Q: The target is a subtilisin inhibitor domain-containing protein from Streptomyces, possibly just one domain of it.

Its sequence is: MLRLAAFAVTSALAAAAAGPLPPLSRLGELLETPDRLTIAMSATGNPRLDREYRLECDPVGGDHPWKVESCARLDQLTKERKDPFAPVSDRQACSLQHGGPATARITGTWDGRKVDATFRRTNGCEINRWDELEPLLPPGRS

The starting design, a 65-residue minibinder, is: DEDDPNETETGRRFRHARRILKREHMEMLKKLRKTKSKEEVEAYKAGFAEFMELVAEIEAAALAQ

Predicted starting complex, target first:
């Protein structure tokens, strides 16, 4: 579709003159993918936390015990242009520190995107990744 | 402001989308103020206002169906 590409280039020049406005496709993405997460935690050392929680943000909702603070943390990371759910890089050197048996799986949608991320505390990089999400994930207790 | 029991699902989805679009707008505005002229920043703001009017028209059409 070379003609569509030429039209898109012309539209990009107009957008550059007016600045970088969002495309209508961004609206479509946001309408179809609300901020809604399911957090399943295991082996946390606190049996009250070893369950599945629902979190909704904007507006805040669900049954996560720290839902207000968790939405604020996720919003902060997103404003810093960090992906809260990005996996540890294969190229990263990680300490052999072990933070205990806790695991978590977070699924759903966030910031217009699908999320399916697994968290663990099996080395220093994974512990740091986990701790970046406090209080969405409970603080590190081995 | 968090949950309105009278709000339709369509209305909730548009309110959610607006909040995210406005947040992204404010972050973009901060970047443009550092790198662009005053005239360019004002053109961006006017364009975003027009985009949000279009969003309101799309919502109205969706609710009428």
């Amino acid at each position: 579709m070379l003609r569509l590409a030429a039209f898109a280039v012309t539209s990009a020049l107009a957008a550059a003159a007016a600045g970088p406005l969002p495309p209508l496709s961004r609206l479509g993405e946001l309408l179809e993918t609300p901020d809604r997460l399911t957090i399943a935690m295991s082996a946390t050392g606190n049996p009250r936390l070893d369950r599945e929680y629902r979190l909704e943000c904007d507006p805040v909702g669900g049954d996560h015990p720290w839902k207000v603070e968790s939405c604020a943390r996720l919003d902060q990371l997103t404003k810093e242009r960090k992906d809260p759910f990005a996996p540890v890089s294969d190229r990263q050197a990680c300490s052999l520190q072990h933070g205990g048996p806790a695991t978590a799986r977070i699924t759903g949608t966030w910031d217009g995107r699908k999320v399916d991320a697994t968290f663990r505390r099996t080395n220093g990089c994974e512990i740091n990744r986990w701790d970046e999400l406090e209080p969405l994930l409970p603080p590190g207790r081995s | 402001d968090e949950d309105d029991p009278n709000e339709t699902e369509t209305g909730r989805r548009f309110r959610h989308a607006r909040r995210i679009l406005k947040r992204e707008h404010m972050e973009m505005l901060k970047k443009l103020r550092k790198t662009k002229s005053k005239e360019e920043v004002e053109a961006y703001k006017a364009g975003f206002a027009e985009f949000m009017e279009l969003v309101a028209e799309i919502e109205a059409a969706a609710l009428a169906q």

Where does the binder sit?

A: Its two helices cover a nonpolar stretch of the target formed by Pro20, Leu21, Pro22, Leu24, Leu27, Leu30 and Leu31, and binder Glu24 pairs with target Arg26. All structures and outcomes here are computed predictions, not laboratory measurements.

Q: What does R15T do in the first helix?

A: It is predicted to be neutral. Neither arginine nor threonine keeps a contact with the target here, and the starting design remains the running best.

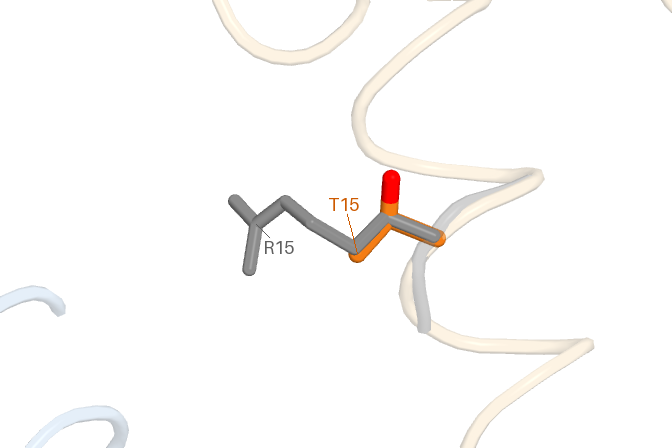
R15T, with the old binder overlaid on the new pose; close-ups show old side chains in gray, new ones in orange and target residues, when near enough, in blue. Each close-up shows one of several predicted models, with close polar atoms joined by dashes; some don't hold up in repeat predictions, and the text doesn't count them.

Q: And R19A/E24L, on the same helix?

A: Predicted affinity falls sharply, and the binder has no reliable placement. Binder Arg19 has no lasting contact to lose, so removing the salt bridge from Glu24 to target Arg26 is the likelier cause, though this step cannot separate the two.

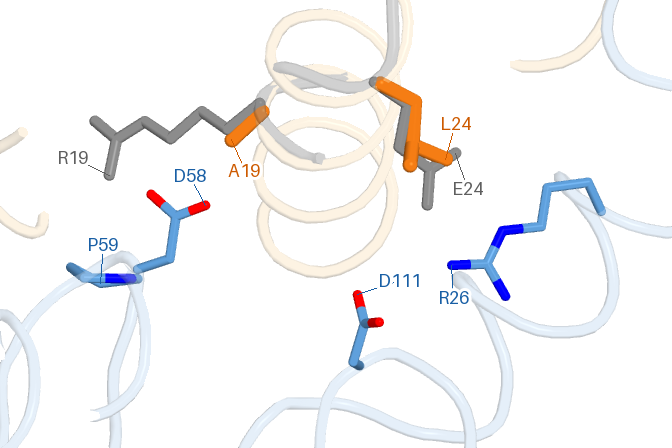
R19A/E24L overlaid on the earlier pose, with target Arg26, Asp58, Pro59 and Asp111.

Q: How about D3V, in the opening loop?

A: Predicted affinity is about the same. Neither residue engages the target steadily, and the substitution is not kept.

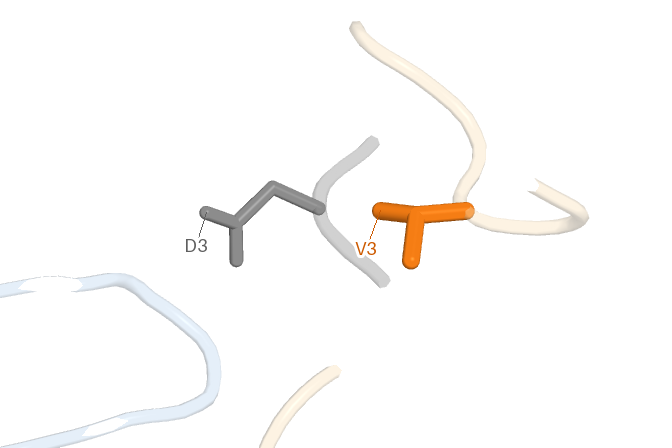
D3V, with the old binder overlaid on the new pose.

Q: What happens with R13Q, in the first helix?

A: It comes out ahead in the prediction and becomes the running best. Like arginine, glutamine rests against target Leu31, but it also hydrogen-bonds to that residue's backbone. Nearby, binder Arg15 and Arg19 gain salt bridges to target Asp58 and Asp35, respectively, and binder His16 bonds to the backbone of target Thr33. The shorter, uncharged side chain may let this whole stretch settle better.

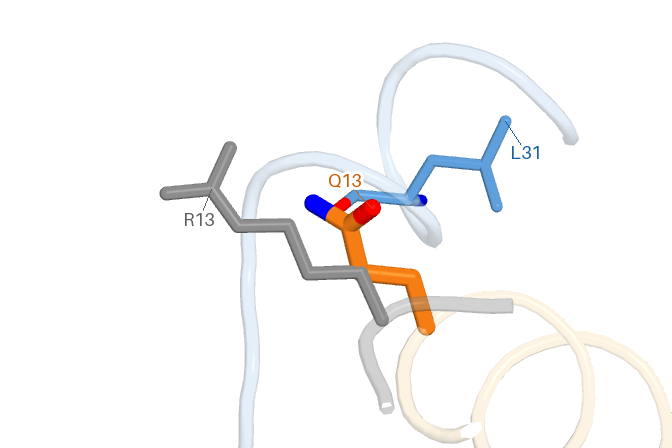
R13Q beside target Leu31.

Q: Building on that, what does E24R do?

A: It is predicted to be strongly deleterious. The salt bridge to target Arg26 disappears, and the binder adopts another pose, with Arg24 against target Trp66. Repulsion between the two arginines plausibly disfavors the original arrangement.

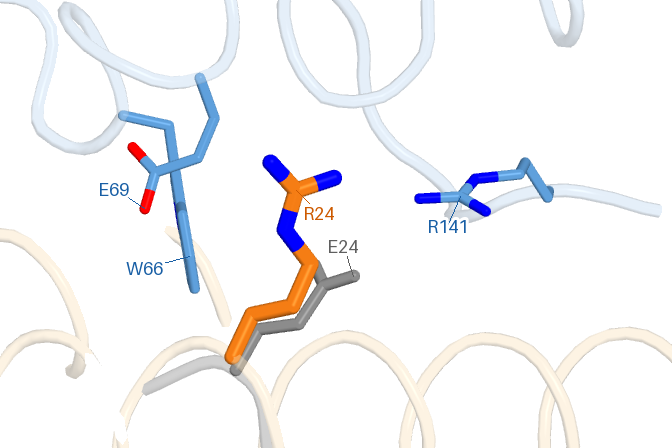
E24R with target Trp66, Glu69 and Arg141, the old binder overlaid on the new pose.

Q: And Q13L?

A: Predicted affinity is much lower, and no dependable pose emerges. Leucine's side chain cannot hydrogen-bond to the backbone of target Leu31. Yet the starting arginine docks without that bond too, so the position may more generally need a polar side chain.

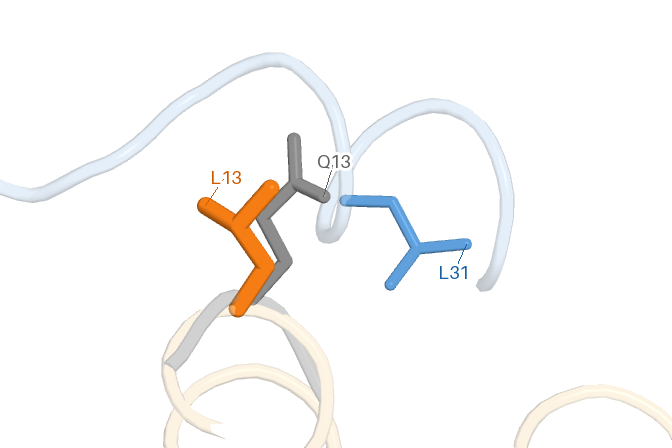
Q13L overlaid on the earlier pose, beside target Leu31.

Q: What about H16R/K36M, in the first helix and the loop after it?

A: The pair is predicted to be beneficial and joins R13Q in the running best. Binder Arg16 keeps histidine's bond to the backbone of target Thr33, gives up contact with Pro34, and adds a bond to the backbone of Leu30 and a salt bridge with Asp35. Its long, charged side chain can serve several partners at once. Binder Met36 lies against target Ala18, where lysine makes no steady contact. Neither substitution can be credited alone.

The pose also shifts. Binder Asp3 pairs with target Lys79, binder Glu9 meets target Pro59, and binder Arg12 replaces Arg15 as the partner of target Asp58. Binder Gln13 loses its bond to target Leu31, and binder Arg19 its bridge to target Asp35.

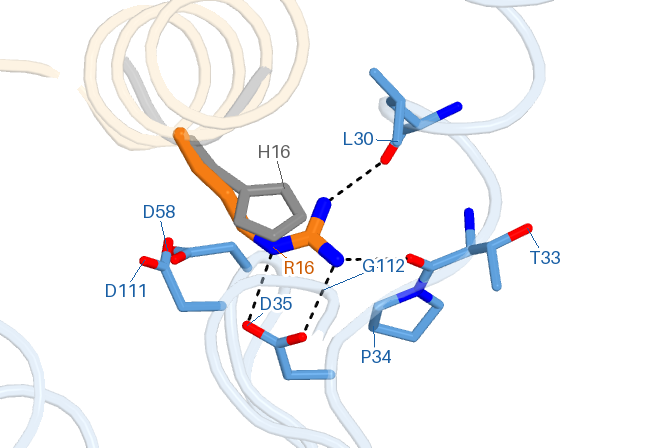
H16R with target residues including Leu30, Thr33, Pro34 and Asp35, the old binder overlaid on the new pose.

Q: How does E24L fare by itself?

A: It comes out far behind in the prediction, with no reliable pose. Leucine cannot pair with target Arg26. Taken with the charge reversal, this suggests that binder position 24 needs its negative charge.

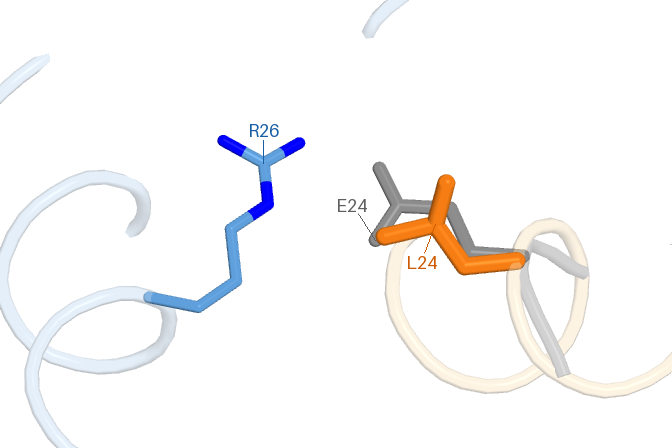
E24L overlaid on the earlier pose, beside target Arg26.

Q: And E2N, near the binder's amino terminus?

A: It is predicted to be tolerated, without a gain, and is not kept. Binder Glu2 only grazes target Lys79, while Asn2 makes a backbone hydrogen bond with it. Elsewhere, binder Ile58 loses contact with target Leu24.

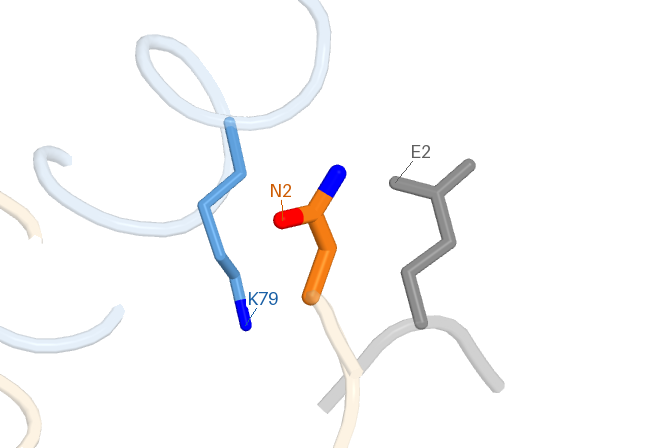
E2N beside target Lys79, the old binder overlaid on the new pose.

Q: What does M28E do, late in the first helix?

A: Predicted affinity hardly changes, so the running best stands. Methionine rests on target Pro20 and glutamate scarcely reaches it, while binder Ile58 again leaves target Leu24. Both contacts appear dispensable.

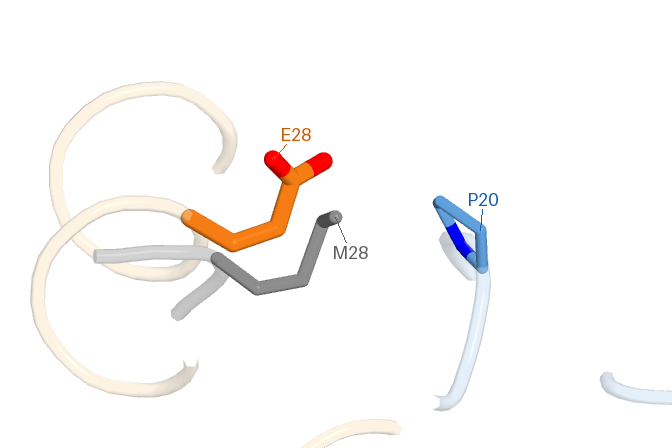
M28E beside target Pro20.

Q: And R15S/G47L, one in each helix?

A: Predicted affinity falls steeply. In the running best, binder Arg15 bridges to target Asp75, despite lying near the positive Lys79; serine holds no contact. Binder Gly47 just brushes target Leu21, whereas leucine presses against target Leu21 and Leu4. Binder Phe48 also gains target Leu21, but binder Asp3, Phe14 and Ile58 lose target Lys79, Leu27 and Leu24, respectively. Lost charge, added bulk or both could be responsible. The neutral R15T step cannot settle this, because it precedes the Asp75 bridge.

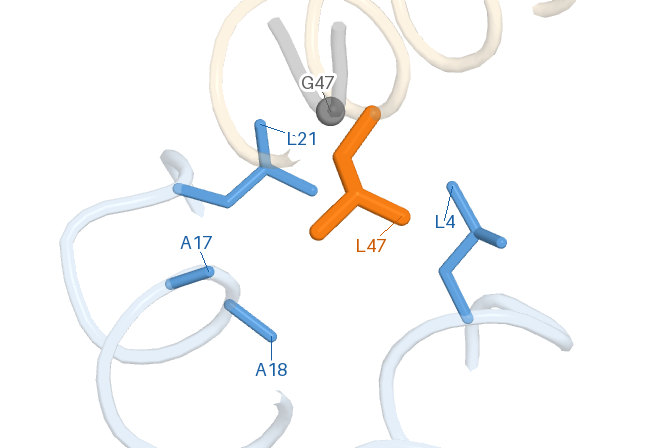
G47L among target Leu4, Ala17, Ala18 and Leu21.

Q: What about M28E/L63Q?

A: The pair is predicted to be neutral and is set aside. Binder position 28 loses target Pro20, and binder Ile58 loses target Leu24. Position 63, at the end of the second helix, has no lasting contact with either side chain.

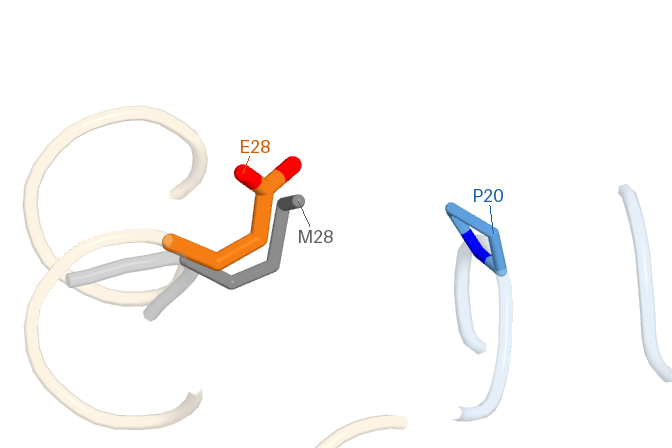
M28E, from M28E/L63Q, with target Pro20.

Q: How does F48I fare in the second helix?

A: It comes out level in the prediction and is not carried forward. Phenylalanine sits on target Pro22, and isoleucine on target Leu21. One nonpolar contact seems to stand in for another, even as binder Phe14 and Ile58 lose target Leu27 and Leu24, respectively.

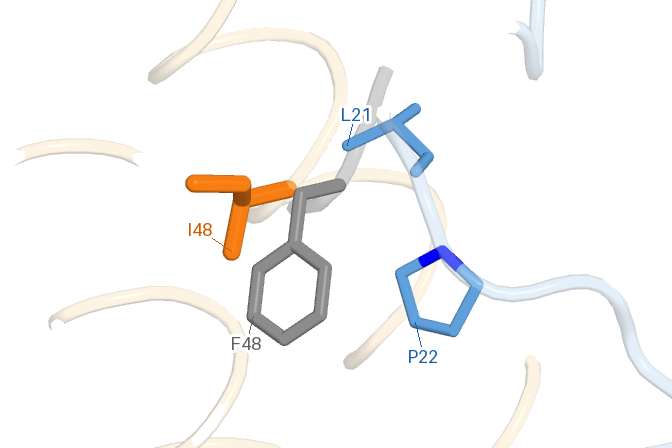
F48I beside target Leu21 and Pro22.

Q: And L21A/M28E, both in the first helix?

A: Predicted affinity is lower. Binder Leu21 nestles against target Leu30, which alanine hardly reaches, and Glu28 makes no steady contact. Binder Ala17 gains target Leu31, but binder Phe14 and Ile58 both lose target Leu27, and Ile58 also loses target Leu24. Since M28E alone is neutral, the smaller side chain at position 21 is the probable cause.

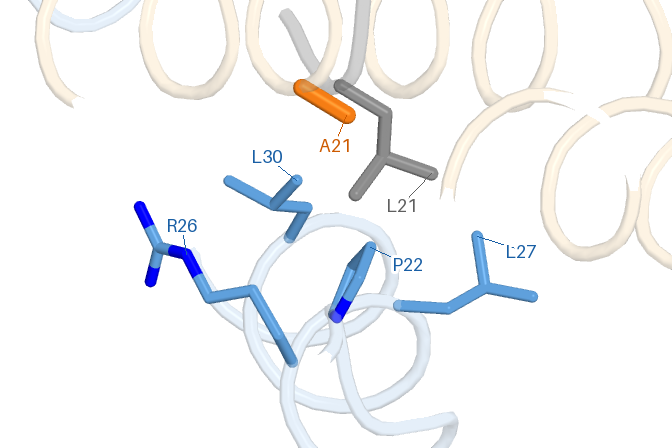
L21A with target Pro22, Arg26, Leu27 and Leu30.

Q: What does the neighboring I20W do?

A: It is predicted to be severely damaging, leaving the binder without a convincing pose. Binder Ile20 fits against target Leu30, Asp111 and Gly112, a space probably too tight for tryptophan's double ring.

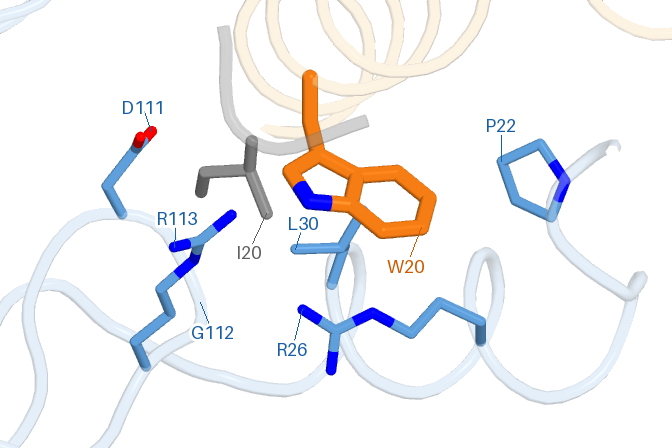
I20W with target Pro22, Arg26, Leu30, Asp111, Gly112 and Arg113.

Q: And M52L/L63Q, in the second helix?

A: Predicted affinity holds steady, and the running best is unchanged. Neither position engages the target before or after. Binder Ile58 loses target Leu24 and Leu27 at no evident cost.

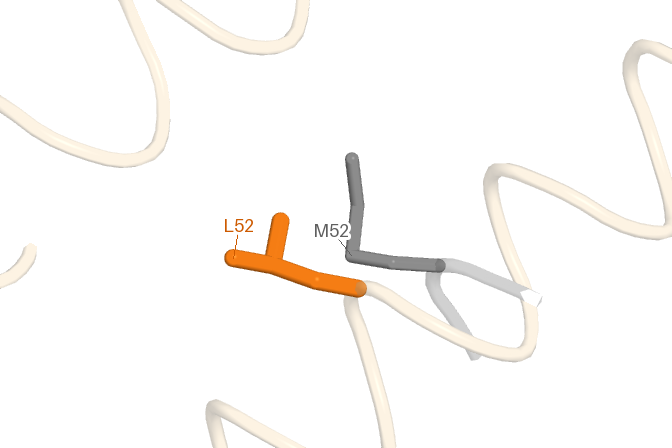
M52L, with no target residue near enough to draw.

Q: What about E2D/E9S?

A: This step is predicted to be neutral and is not kept. Binder position 2 loses its faint touch on target Lys79, and Ser9 only skims target Pro59, where Glu9 makes fuller contact. These contacts seem to contribute little.

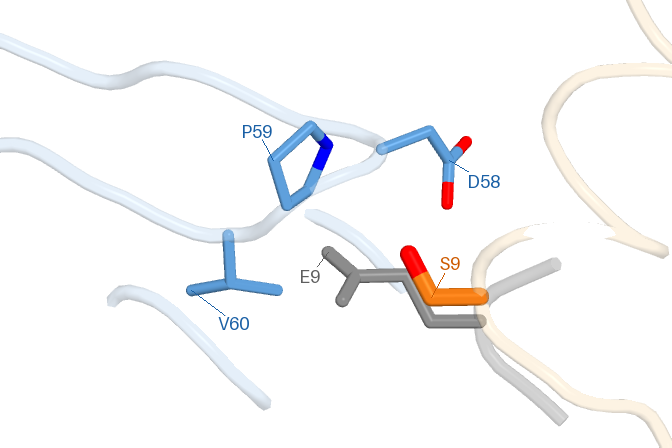
E9S beside target Asp58, Pro59 and Val60.

Q: How does L21Q fare?

A: It comes out far behind in the prediction. Glutamine keeps the contact with target Leu30, adds Leu27 and hydrogen-bonds to the backbone of Pro23, while binder Ile58 loses target Leu24. These contacts do not explain the drop. One possibility is the cost of burying a polar amide among leucines.

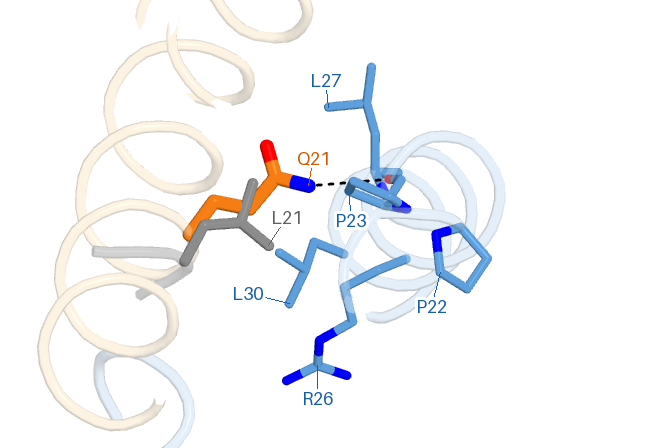
L21Q with target Pro22, Pro23, Arg26, Leu27 and Leu30.

Q: And R12S, in the first helix?

A: Predicted affinity is far lower. The salt bridge to target Asp58 becomes a hydrogen bond, and the pose shifts. Binder Arg16 gains target Pro34, but binder Glu9, Gln13 and Arg15 lose target Pro59, Asp58 and Asp75, respectively. Arginine's reach and charge probably hold this end of the helix in place.

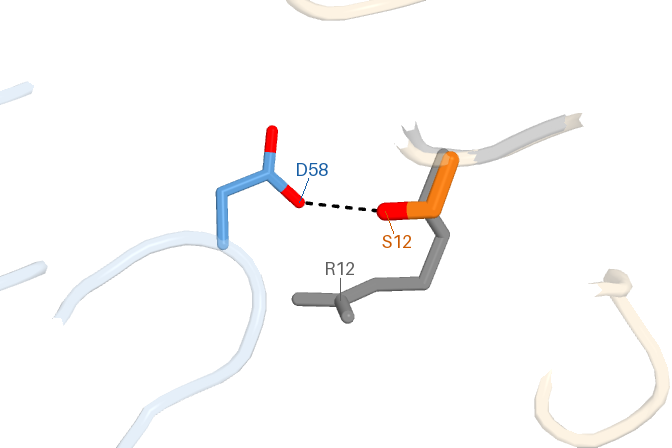
R12S beside target Asp58, the old binder overlaid on the new pose.

Q: Which design is best overall?

A: The one carrying R13Q/H16R/K36M, whose predicted affinity is far higher than that of the start and whose interface is modelled with confidence.

Its sequence is: DEDDPNETETGRQFRRARRILKREHMEMLKKLRKTMSKEEVEAYKAGFAEFMELVAEIEAAALAQ

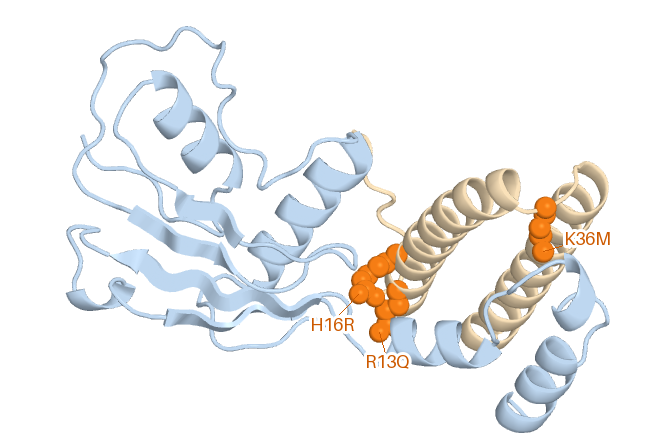
The final complex, with the target in pale blue, the binder in pale orange and side chains that differ from the start as orange spheres.

Q: What does this target want from a binder?

A: The predictions favor a nonpolar center flanked by matched charges. Binder Phe14, Ala17, Ile20 and Leu21 cover target Leu27, Leu30 and Leu31, with medium-sized aliphatic side chains preferred at 20 and 21. Binder Tyr44, Phe48, Phe51, Leu54 and Val55 extend that cover over target Leu21, Pro22, Leu24 and Leu27.

Around this center, they favor glutamate at binder position 24 for target Arg26, arginine at 12 for target Asp58, and polar glutamine at 13. Binder Arg16, facing target Asp35, and binder Met36, on target Ala18, are favored as a pair. Binder Arg15 also bridges to target Asp75, and binder Arg19 and Arg23 to target Asp111, though no step isolates those bridges.

Binder positions 2, 9, 28, 48, 52 and 63 tolerate the substitutions tried. The predictions argue against removing or reversing the charge at 24, serine at 12, leucine at 13, a bulky ring at 20, a small or polar residue at 21, and the combination R15S/G47L.